# Fitting a nanobody to the helices of YojE

How does a binder cover a greasy surface that has charged and polar groups all around it? At this largely helical site on YojE, a protein from Bacillaceae, leucines, isoleucines and aromatic rings lie among glutamates and basic residues. Burying hydrocarbon is favorable, but taking water away from a charge is costly unless the charge finds a partner. All structures and binding effects described here come from computation, and none has been measured in a laboratory.

The target, possibly a single domain of YojE: MKENVRQEELLDAYLSIWNNRKVTDGGGREVLSELIHRELLDENAHPRARKPVLEKFYLCIKRVLESSLSEEMKNAIVMAYITELERL

The starting nanobody: QLQLVESGGGLVQPGGSLRLSCEASGFTVENYFMYWYRQAPGKQRELVAFILLGDLTFYADSVKGRFTISRDNAKNTVYLQMNSLRPEDTAIYYCVTATASGYTVIRYWGKGTPVTVSS

The two are predicted to dock like this:
């Protein structure tokens, strides 16, 4: 398995899709994993207005696949979403 | 309840083709996320492909260009067309769907259908 996809590049690509996101200090993959986790749980929305996790997964994947990112980067980000979904 | 029944597996020569079917009951495939996973002997399960709402599809790199996921809502069935099969595609193939309970994703797996690609 290819293991040296640049983690900063992956994080930067993720952030380019989600405007107005602020990255705090941390490792690139740890930060990416946490951002995806919070997105899937819709944590930026009011608790009573949160979308179900599987609907969020769909919307996030759709946004990634419809983006202008390279196919390599789209694949890497989708796999990151799948990894986080599998942890739920 | 939710049930998934896979069929269409078998023994095939390298370069051959198979079409796997996954018939669902207890829910409508049109409204659910449907996945194919596979597990080769001694390896962890891996995603093969998924199909989401609006027929939004994704394929693992190892199968892209060779496999096609689709669904037939009238038959409540999801398909995996597998072309240009290779020995490394040998695995048990599982149809999977998911629901959520709170923040927990609950997964429903079919029994699996074995595929062997061998001379």
């Amino acid at each position: 398995m290819k293991e040296n996809v640049r983690q900063e590049e992956l994080l930067d690509a993720y952030l380019s899709i989600w405007n107005n996101r602020k990255v705090t200090d941390g490792g690139g993959r740890e930060v990416l994993s946490e951002l995806i986790h919070r997105e899937l749980l819709d944590e930026n929305a009011h608790p009573r207005a949160r979308k179900p996790v599987l609907e969020k997964f769909y919307l996030c994947i759709k946004r990634v696949l419809e983006s202008s990112l390279s196919e390599e980067m789209k694949n890497a980000i989708v796999m990151a979403y799948i990894t986080e979904l599998e942890r739920l | 309840q939710l049930q998934l029944v896979e069929s269409g597996g078998g023994l095939v020569q390298p370069g051959g083709s198979l079409r796997l079917s996954c018939e669902a009951s207890g829910f409508t495939v049109e409204n659910y996320f449907m996945y194919w996973y596979r597990q080769a002997p001694g390896k962890q399960r891996e995603l093969v492909a998924f199909i989401l709402l609006g027929d939004l599809t994704f394929y693992a790199d190892s199968v892209k260009g060779r496999f096609t996921i689709s669904r037939d809502n009238a038959k409540n069935t999801v398909y995996l067309q597998m072309n240009s099969l290779r020995p490394e595609d040998t695995a048990i193939y599982y149809c999977v769907t998911a629901t959520a309970s709170g923040y927990t994703v609950i997964r429903y797996w079919g029994k699996g259908t074995p595929v062997t690609v061998s001379s």

Residues are numbered sequentially along each chain, without an antibody numbering scheme. The nanobody meets the target with its three variable loops, CDR1 to CDR3, and part of its framework. Each round makes one or more replacements in the parent, the best binder so far.

## CDR1, CDR2 and CDR3 against the helices

Q: In round 1, what happens when Y35R in CDR1 is combined with L53I in CDR2?

A: Predicted affinity is far lower. In the parent, Tyr35 grazes target Phe57 and Leu85, while Leu53 rests against target Tyr58. The variant cannot be placed reliably on the target. A charge beside hydrophobic residues may be costly, but the two effects cannot be separated, and neither replacement is kept.

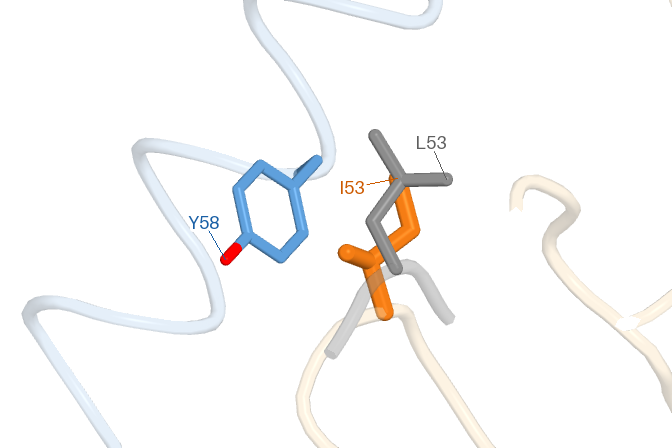
L53I is shown beside target Tyr58, with the old side chain in gray, the new one in orange and the target in blue. These views use one predicted model apiece and draw its polar contacts as dashes; the text counts only contacts that most of the models share.

Q: Round 2 makes A100K in CDR3. How does lysine compare with alanine?

A: Predicted affinity decreases sharply, so the parent stays. Binder Ala100 sits against target Leu54, and with lysine no dependable complex emerges. A long, charged side chain probably fits poorly where a methyl group meets a leucine.

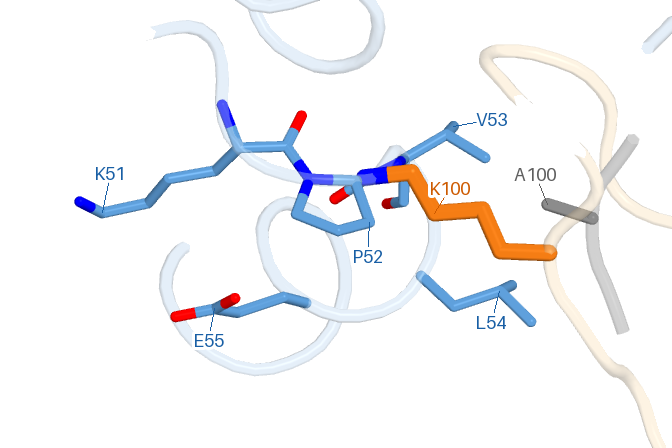
A100K is laid onto the parent's pose, near target Lys51, Pro52, Val53, Leu54 and Glu55.

Q: What does shortening a CDR2 side chain with L53V do in round 3?

A: Predicted affinity is about the same, and leucine stays. Valine only brushes target Tyr58, which leucine leans on, and binder Leu52 loses its contact with target Phe57. Some loosening here appears tolerable.

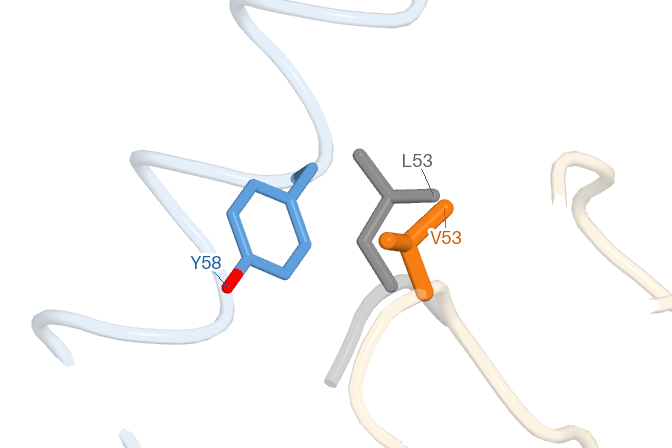
L53V is shown next to target Tyr58.

Q: Round 4 adds a negative charge to CDR1 with N31D. What follows?

A: Predicted affinity hardly changes, and the replacement is set aside. Neither asparagine nor aspartate makes a lasting contact with the target, so the charge presumably has little to act on.

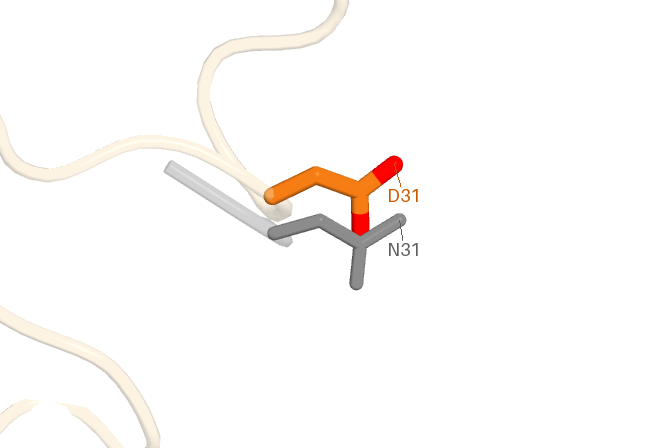
N31D is shown with no target residue close enough to be drawn.

Q: What comes of removing a CDR1 ring with Y35V in round 5?

A: Predicted affinity stays about level, and the parent is retained. The faint contacts with target Phe57 and Leu85 disappear. Binder Phe33 trades target Leu54 and Tyr58 for Leu85, and binder Tyr103 leaves target Leu41. The interface seems able to rearrange around the missing ring.

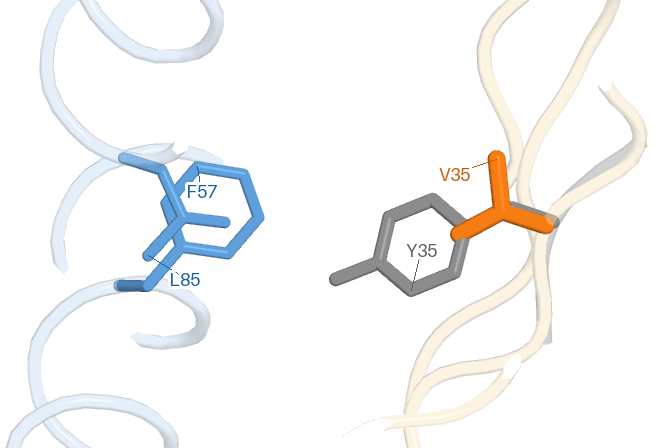
Y35V is shown with target Phe57 and Leu85.

Q: Round 6 pairs L53F with L56K in CDR2. How does the design fare?

A: Its predicted affinity is much lower, and both replacements are discarded. Binder Leu53 touches target Tyr58, while binder Leu56 nestles among target Tyr58, Ile61, Lys62 and Leu65. The variant has no well-defined binding position. Lysine would bring a charge into a mostly hydrophobic patch beside another lysine, a plausible cause, though the bulkier phenylalanine may also contribute.

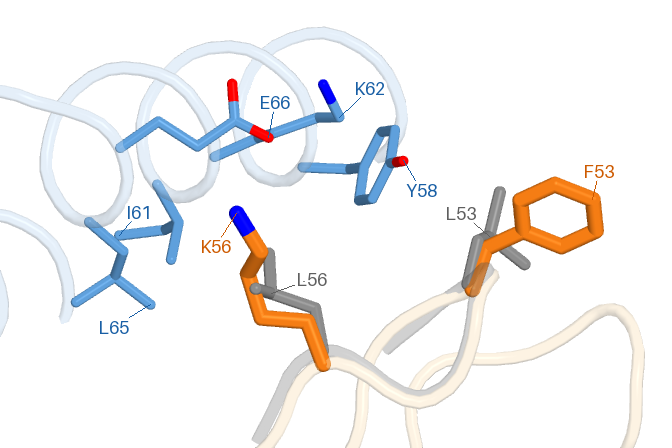
L56K and L53F are laid onto the parent's pose, with target Tyr58, Ile61, Lys62, Leu65 and Glu66.

Q: In round 7, R107Y puts an aromatic ring in CDR3. What is the effect?

A: There is a large decrease in predicted affinity, so arginine stays. Binder Arg107 hydrogen-bonds to the backbone of target Leu85 and Leu88 and lies against target Glu86. The tyrosine variant gives no trustworthy complex. Arginine can donate hydrogen bonds to several carbonyl oxygens exposed at a helix end, which one hydroxyl probably cannot match.

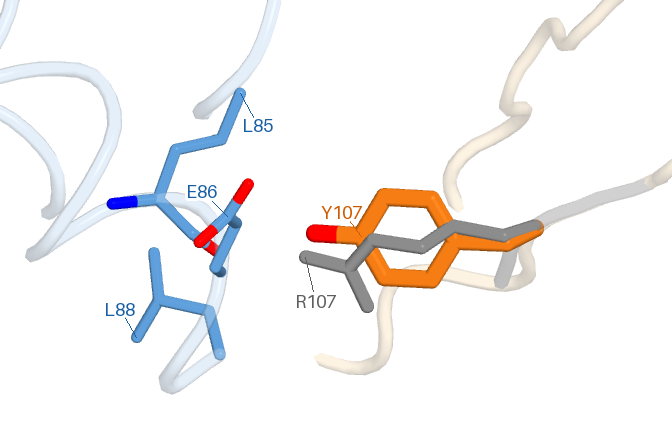
R107Y is laid onto the parent's pose, beside target Leu85, Glu86 and Leu88.

Q: What about V105L together with R107V, both in CDR3, in round 8?

A: Predicted affinity is again far lower, and the parent stands. Binder Val105 contacts target Leu54 and Leu88 in the parent, but the variant's placement is uncertain. A valine side chain cannot make the hydrogen bonds of binder Arg107, which fits round 7, although crowding by the new leucine is also possible.

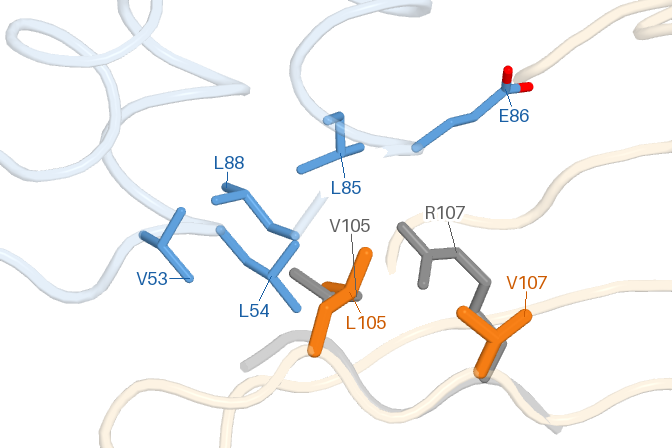
V105L and R107V are laid onto the parent's pose, with target Val53, Leu54, Leu85, Glu86 and Leu88.

Q: Round 9 exchanges a CDR1 ring for a flexible chain with F33M. Does it matter?

A: Predicted affinity is essentially unchanged, and phenylalanine remains. The ring touches target Leu54, Phe57 and Tyr58, whereas methionine keeps only Phe57. A hydrophobic side chain that reaches this one residue may be enough.

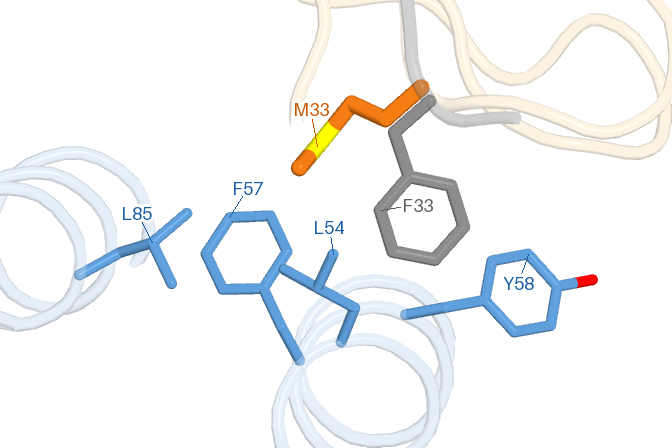
F33M is shown with target Leu54, Phe57, Tyr58 and Leu85.

## CDR3 and the far end of CDR2

Q: In round 10, what results from Y59M in CDR2 together with Y103R in CDR3?

A: Predicted affinity increases, and this variant becomes the parent. Binder Tyr59 grazes target Asn75, while methionine makes no persistent contact. Binder Arg103 keeps the tyrosine's contact with target Leu41 and adds a salt bridge to target Glu43. Arginine suits such a spot, having a hydrocarbon stem and a charged tip. The bridge is a likely explanation, but neither replacement is tested alone.

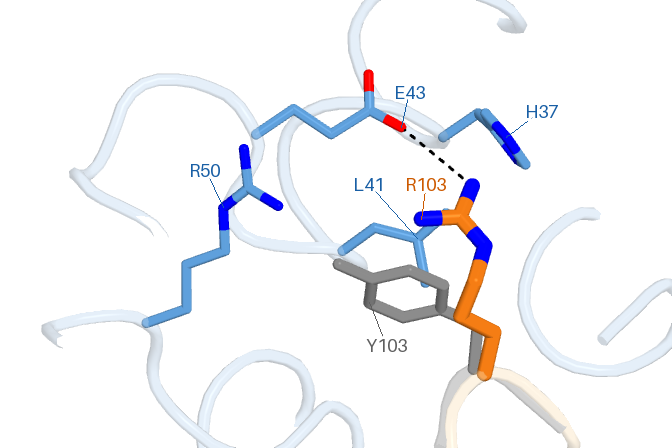
Y103R is shown with target His37, Leu41, Glu43 and Arg50.

Q: Round 11 changes the next CDR3 residue with T104R. What happens?

A: Predicted affinity is higher, so Arg104 is carried forward in the binder. Threonine and arginine alike only skim target Leu88. Elsewhere, framework Leu47 gains a contact with target Met79, but the contacts at the replaced position do not explain the gain.

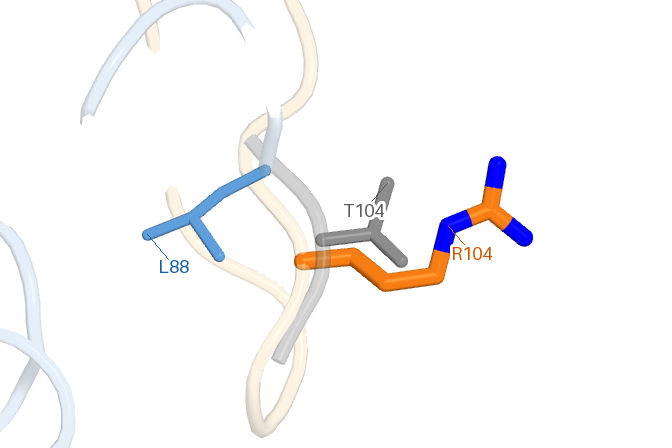
T104R is shown near target Leu88.

Q: How do F58N in CDR2 and S101R in CDR3 act together in round 12?

A: Predicted affinity decreases steeply, and neither is kept. Binder Phe58 lies across target Asn75, Val78 and Met79, whereas binder Ser101 has no stable partner. No reliable arrangement is found for the variant. Losing the ring's hydrophobic cover could hurt, as could the added arginine, and this round cannot apportion the loss.

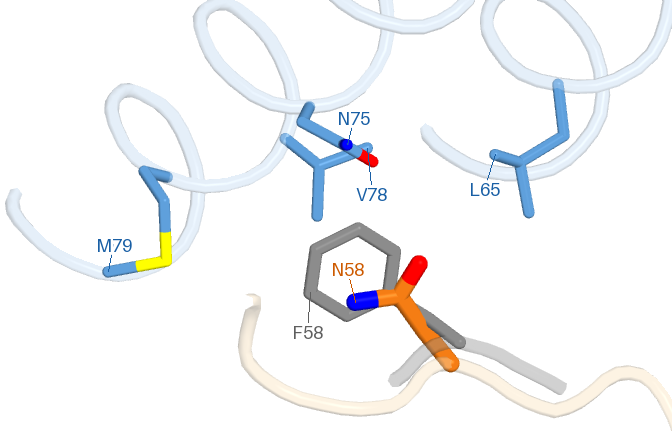
F58N is shown with target Leu65, Asn75, Val78 and Met79.

Q: What does the slightly larger side chain of A98T do for CDR3 in round 13?

A: It gives higher predicted affinity and a new parent. Alanine scarcely reaches target Leu54, while threonine settles against it, and binder Val105 gains a contact with target Val53. The modest extra bulk probably fills space that alanine leaves open.

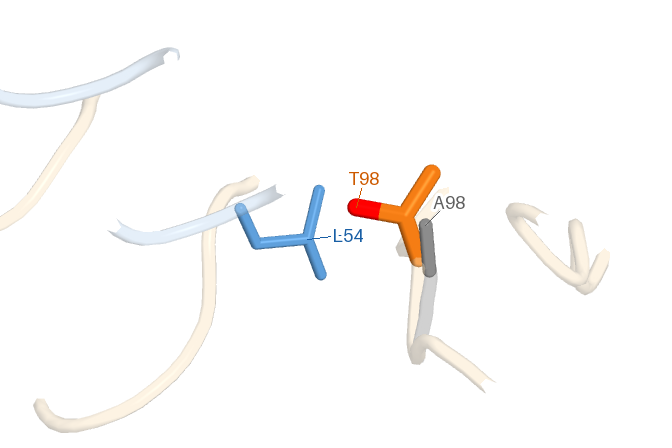
A98T is shown beside target Leu54.

## The face formed by CDR2 and CDR1

Q: Round 14 makes L56R in CDR2. How does arginine compare with leucine here?

A: Predicted affinity is far lower, so leucine stays. The parent's fit among target Tyr58, Ile61, Lys62 and Leu65 gives way to an uncertain placement. This single replacement supports the inference from round 6 that a positive side chain is unsuited to a greasy patch bordered by lysine.

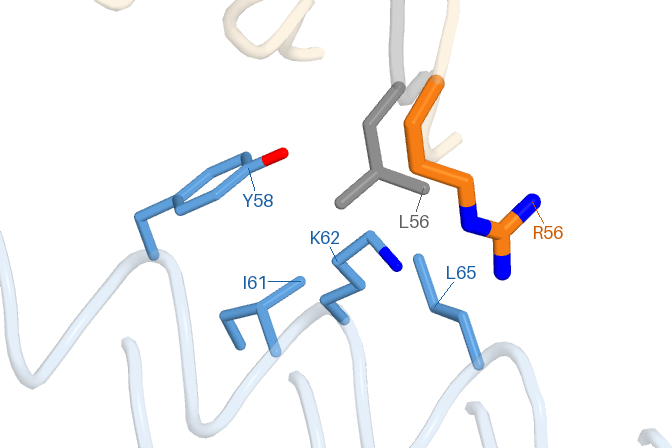
L56R is laid onto the parent's pose, among target Tyr58, Ile61, Lys62 and Leu65.

Q: In round 15, what follows from making CDR2 more polar with M59N?

A: Predicted affinity barely moves, and methionine is retained. In the current parent, Met59 lightly touches target Asn75, and asparagine does the same. So slight a contact probably makes few demands on polarity.

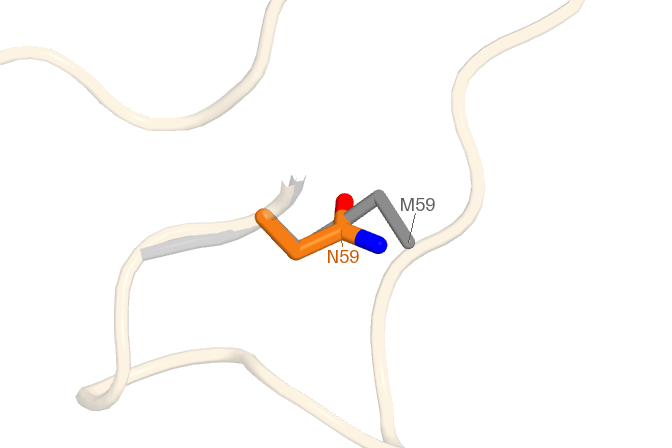
M59N is shown with no target residue near enough to be drawn.

Q: And what of a branched side chain there, M59V, in round 16?

A: Predicted affinity is similar, so the parent stays. Valine also just grazes target Asn75. New backbone-mediated hydrogen bonds link binder Asp61 to target Asn75 and binder Arg107 to target Glu86, a reminder that extra modelled bonds need not improve a design.

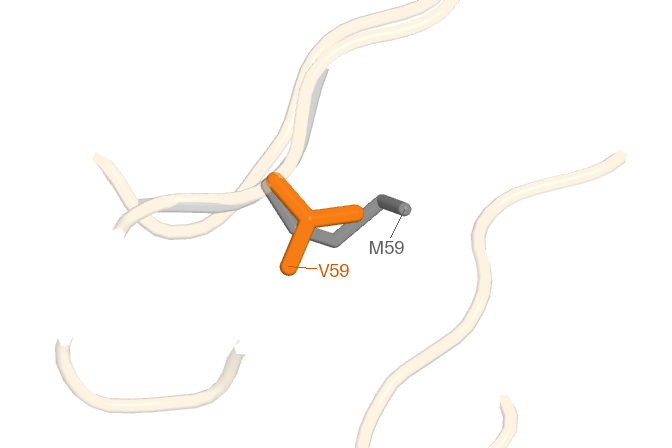
M59V is shown without target residues, as none lies close enough to be drawn.

Q: Round 17 removes a hydroxyl from CDR1 with Y35F. What changes?

A: Predicted affinity holds about steady, and tyrosine is kept. Both rings make glancing contact with target Phe57, Ile82 and Leu85, and binder Arg107 again gains a hydrogen bond to the backbone of target Glu86. The hydroxyl appears dispensable, consistent with the tolerance of valine in round 5.

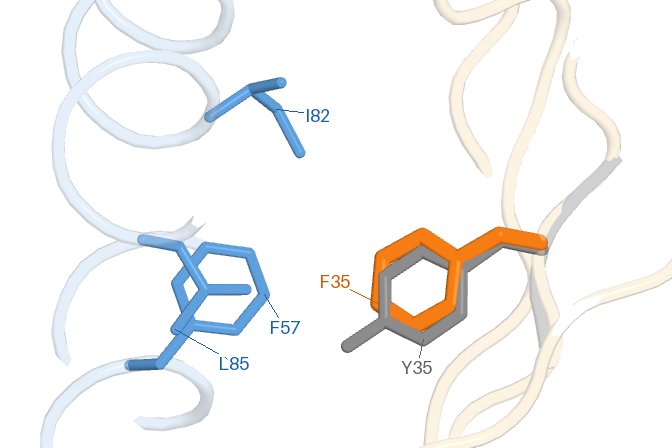
Y35F is shown with target Phe57, Ile82 and Leu85.

Q: What does adding a hydroxyl to CDR2 with F58Y do in round 18?

A: It leaves predicted affinity about the same and is not adopted. Tyrosine keeps the ring's contacts with target Asn75 and Val78 but loses Met79, while framework Lys64 gains a hydrogen bond to target Asn75. Either aromatic residue seems to serve.

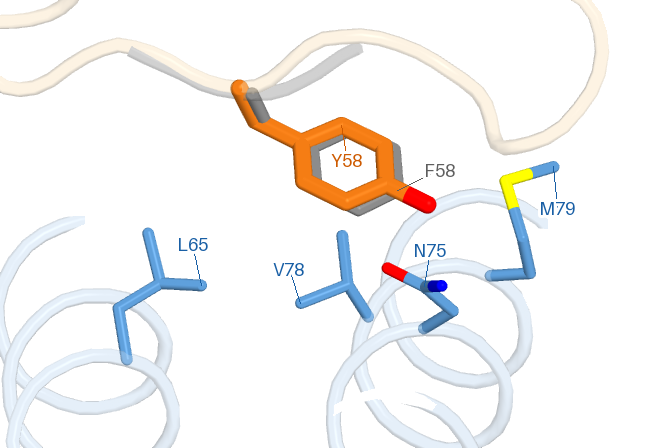
F58Y is shown with target Leu65, Asn75, Val78 and Met79.

Q: In round 19, how does F58N fare on its own?

A: Predicted affinity is lower, and phenylalanine stays. Where the ring covers target Asn75, Val78 and Met79, asparagine only brushes target Leu65, Asn75 and Val78. A small polar group probably leaves this patch poorly covered. The decrease is milder than in round 12, which suggests that S101R adds to that loss, although the parents differ.

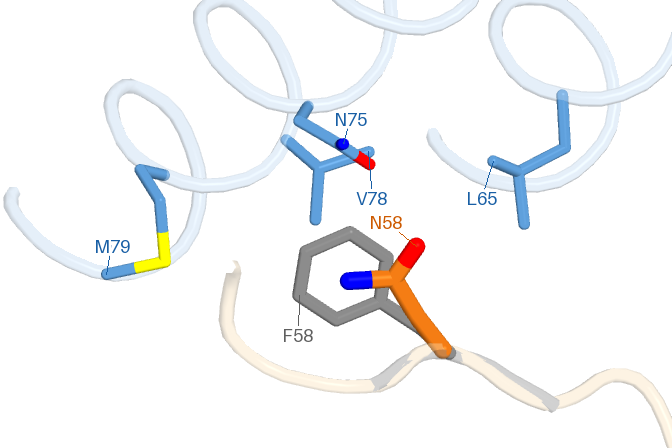
F58N is shown beside target Leu65, Asn75, Val78 and Met79.

## The whole interface

The best design is the parent established in round 13, carrying Y59M, A98T, Y103R and T104R. Its predicted affinity is far higher than that of the starting nanobody, and its interface is modelled with confidence.

Its sequence: QLQLVESGGGLVQPGGSLRLSCEASGFTVENYFMYWYRQAPGKQRELVAFILLGDLTFMADSVKGRFTISRDNAKNTVYLQMNSLRPEDTAIYYCVTTTASGRRVIRYWGKGTPVTVSS

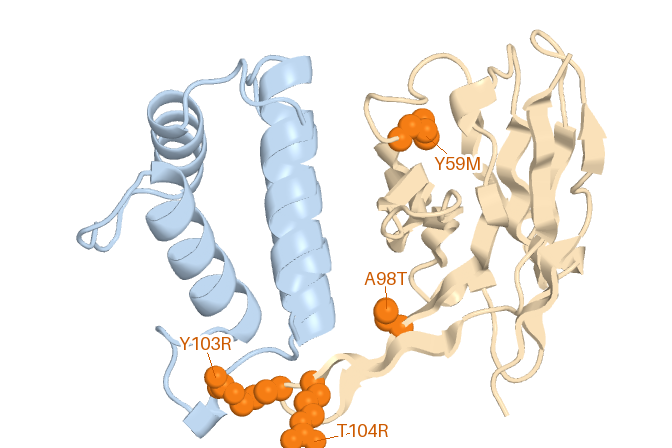
The whole final complex is shown with the target in pale blue, the binder in pale orange and the side chains that differ from the start as orange spheres.

The predictions favor a broad hydrophobic center. Binder Phe33, Leu47, Phe50, Leu52, Leu56 and Phe58 cover a surface that includes target Phe57, Tyr58, Ile61, Leu65, Val78, Met79 and Ile82. Leucine is preferred to arginine at binder position 56, and an aromatic ring to asparagine at 58, while 33 accepts methionine. Binder positions 47, 50 and 52 are never varied, so their roles rest on modelled contacts alone.

Around target Leu54, the favored design has compact side chains: binder Thr98, Ala100 and Val105. At the polar edges, binder Arg107 donates hydrogen bonds to the target backbone, and binder Arg103 pairs with target Glu43, though its benefit is seen only alongside Y59M. Binder Arg104 is favored for reasons that remain unclear. Framework Tyr37, Asp61 and Lys64, also never varied, meet target Glu86, Asn75 and Glu71 respectively.

Binder positions 31, 35, 53 and 59 tolerate the single replacements tried there. The predictions argue against lysine at binder position 100, a positive charge at 56, a small polar residue at 58 and the loss of arginine at 107. They favor keeping the center hydrophobic and placing charged side chains at its edges, where water or a polar partner is within reach.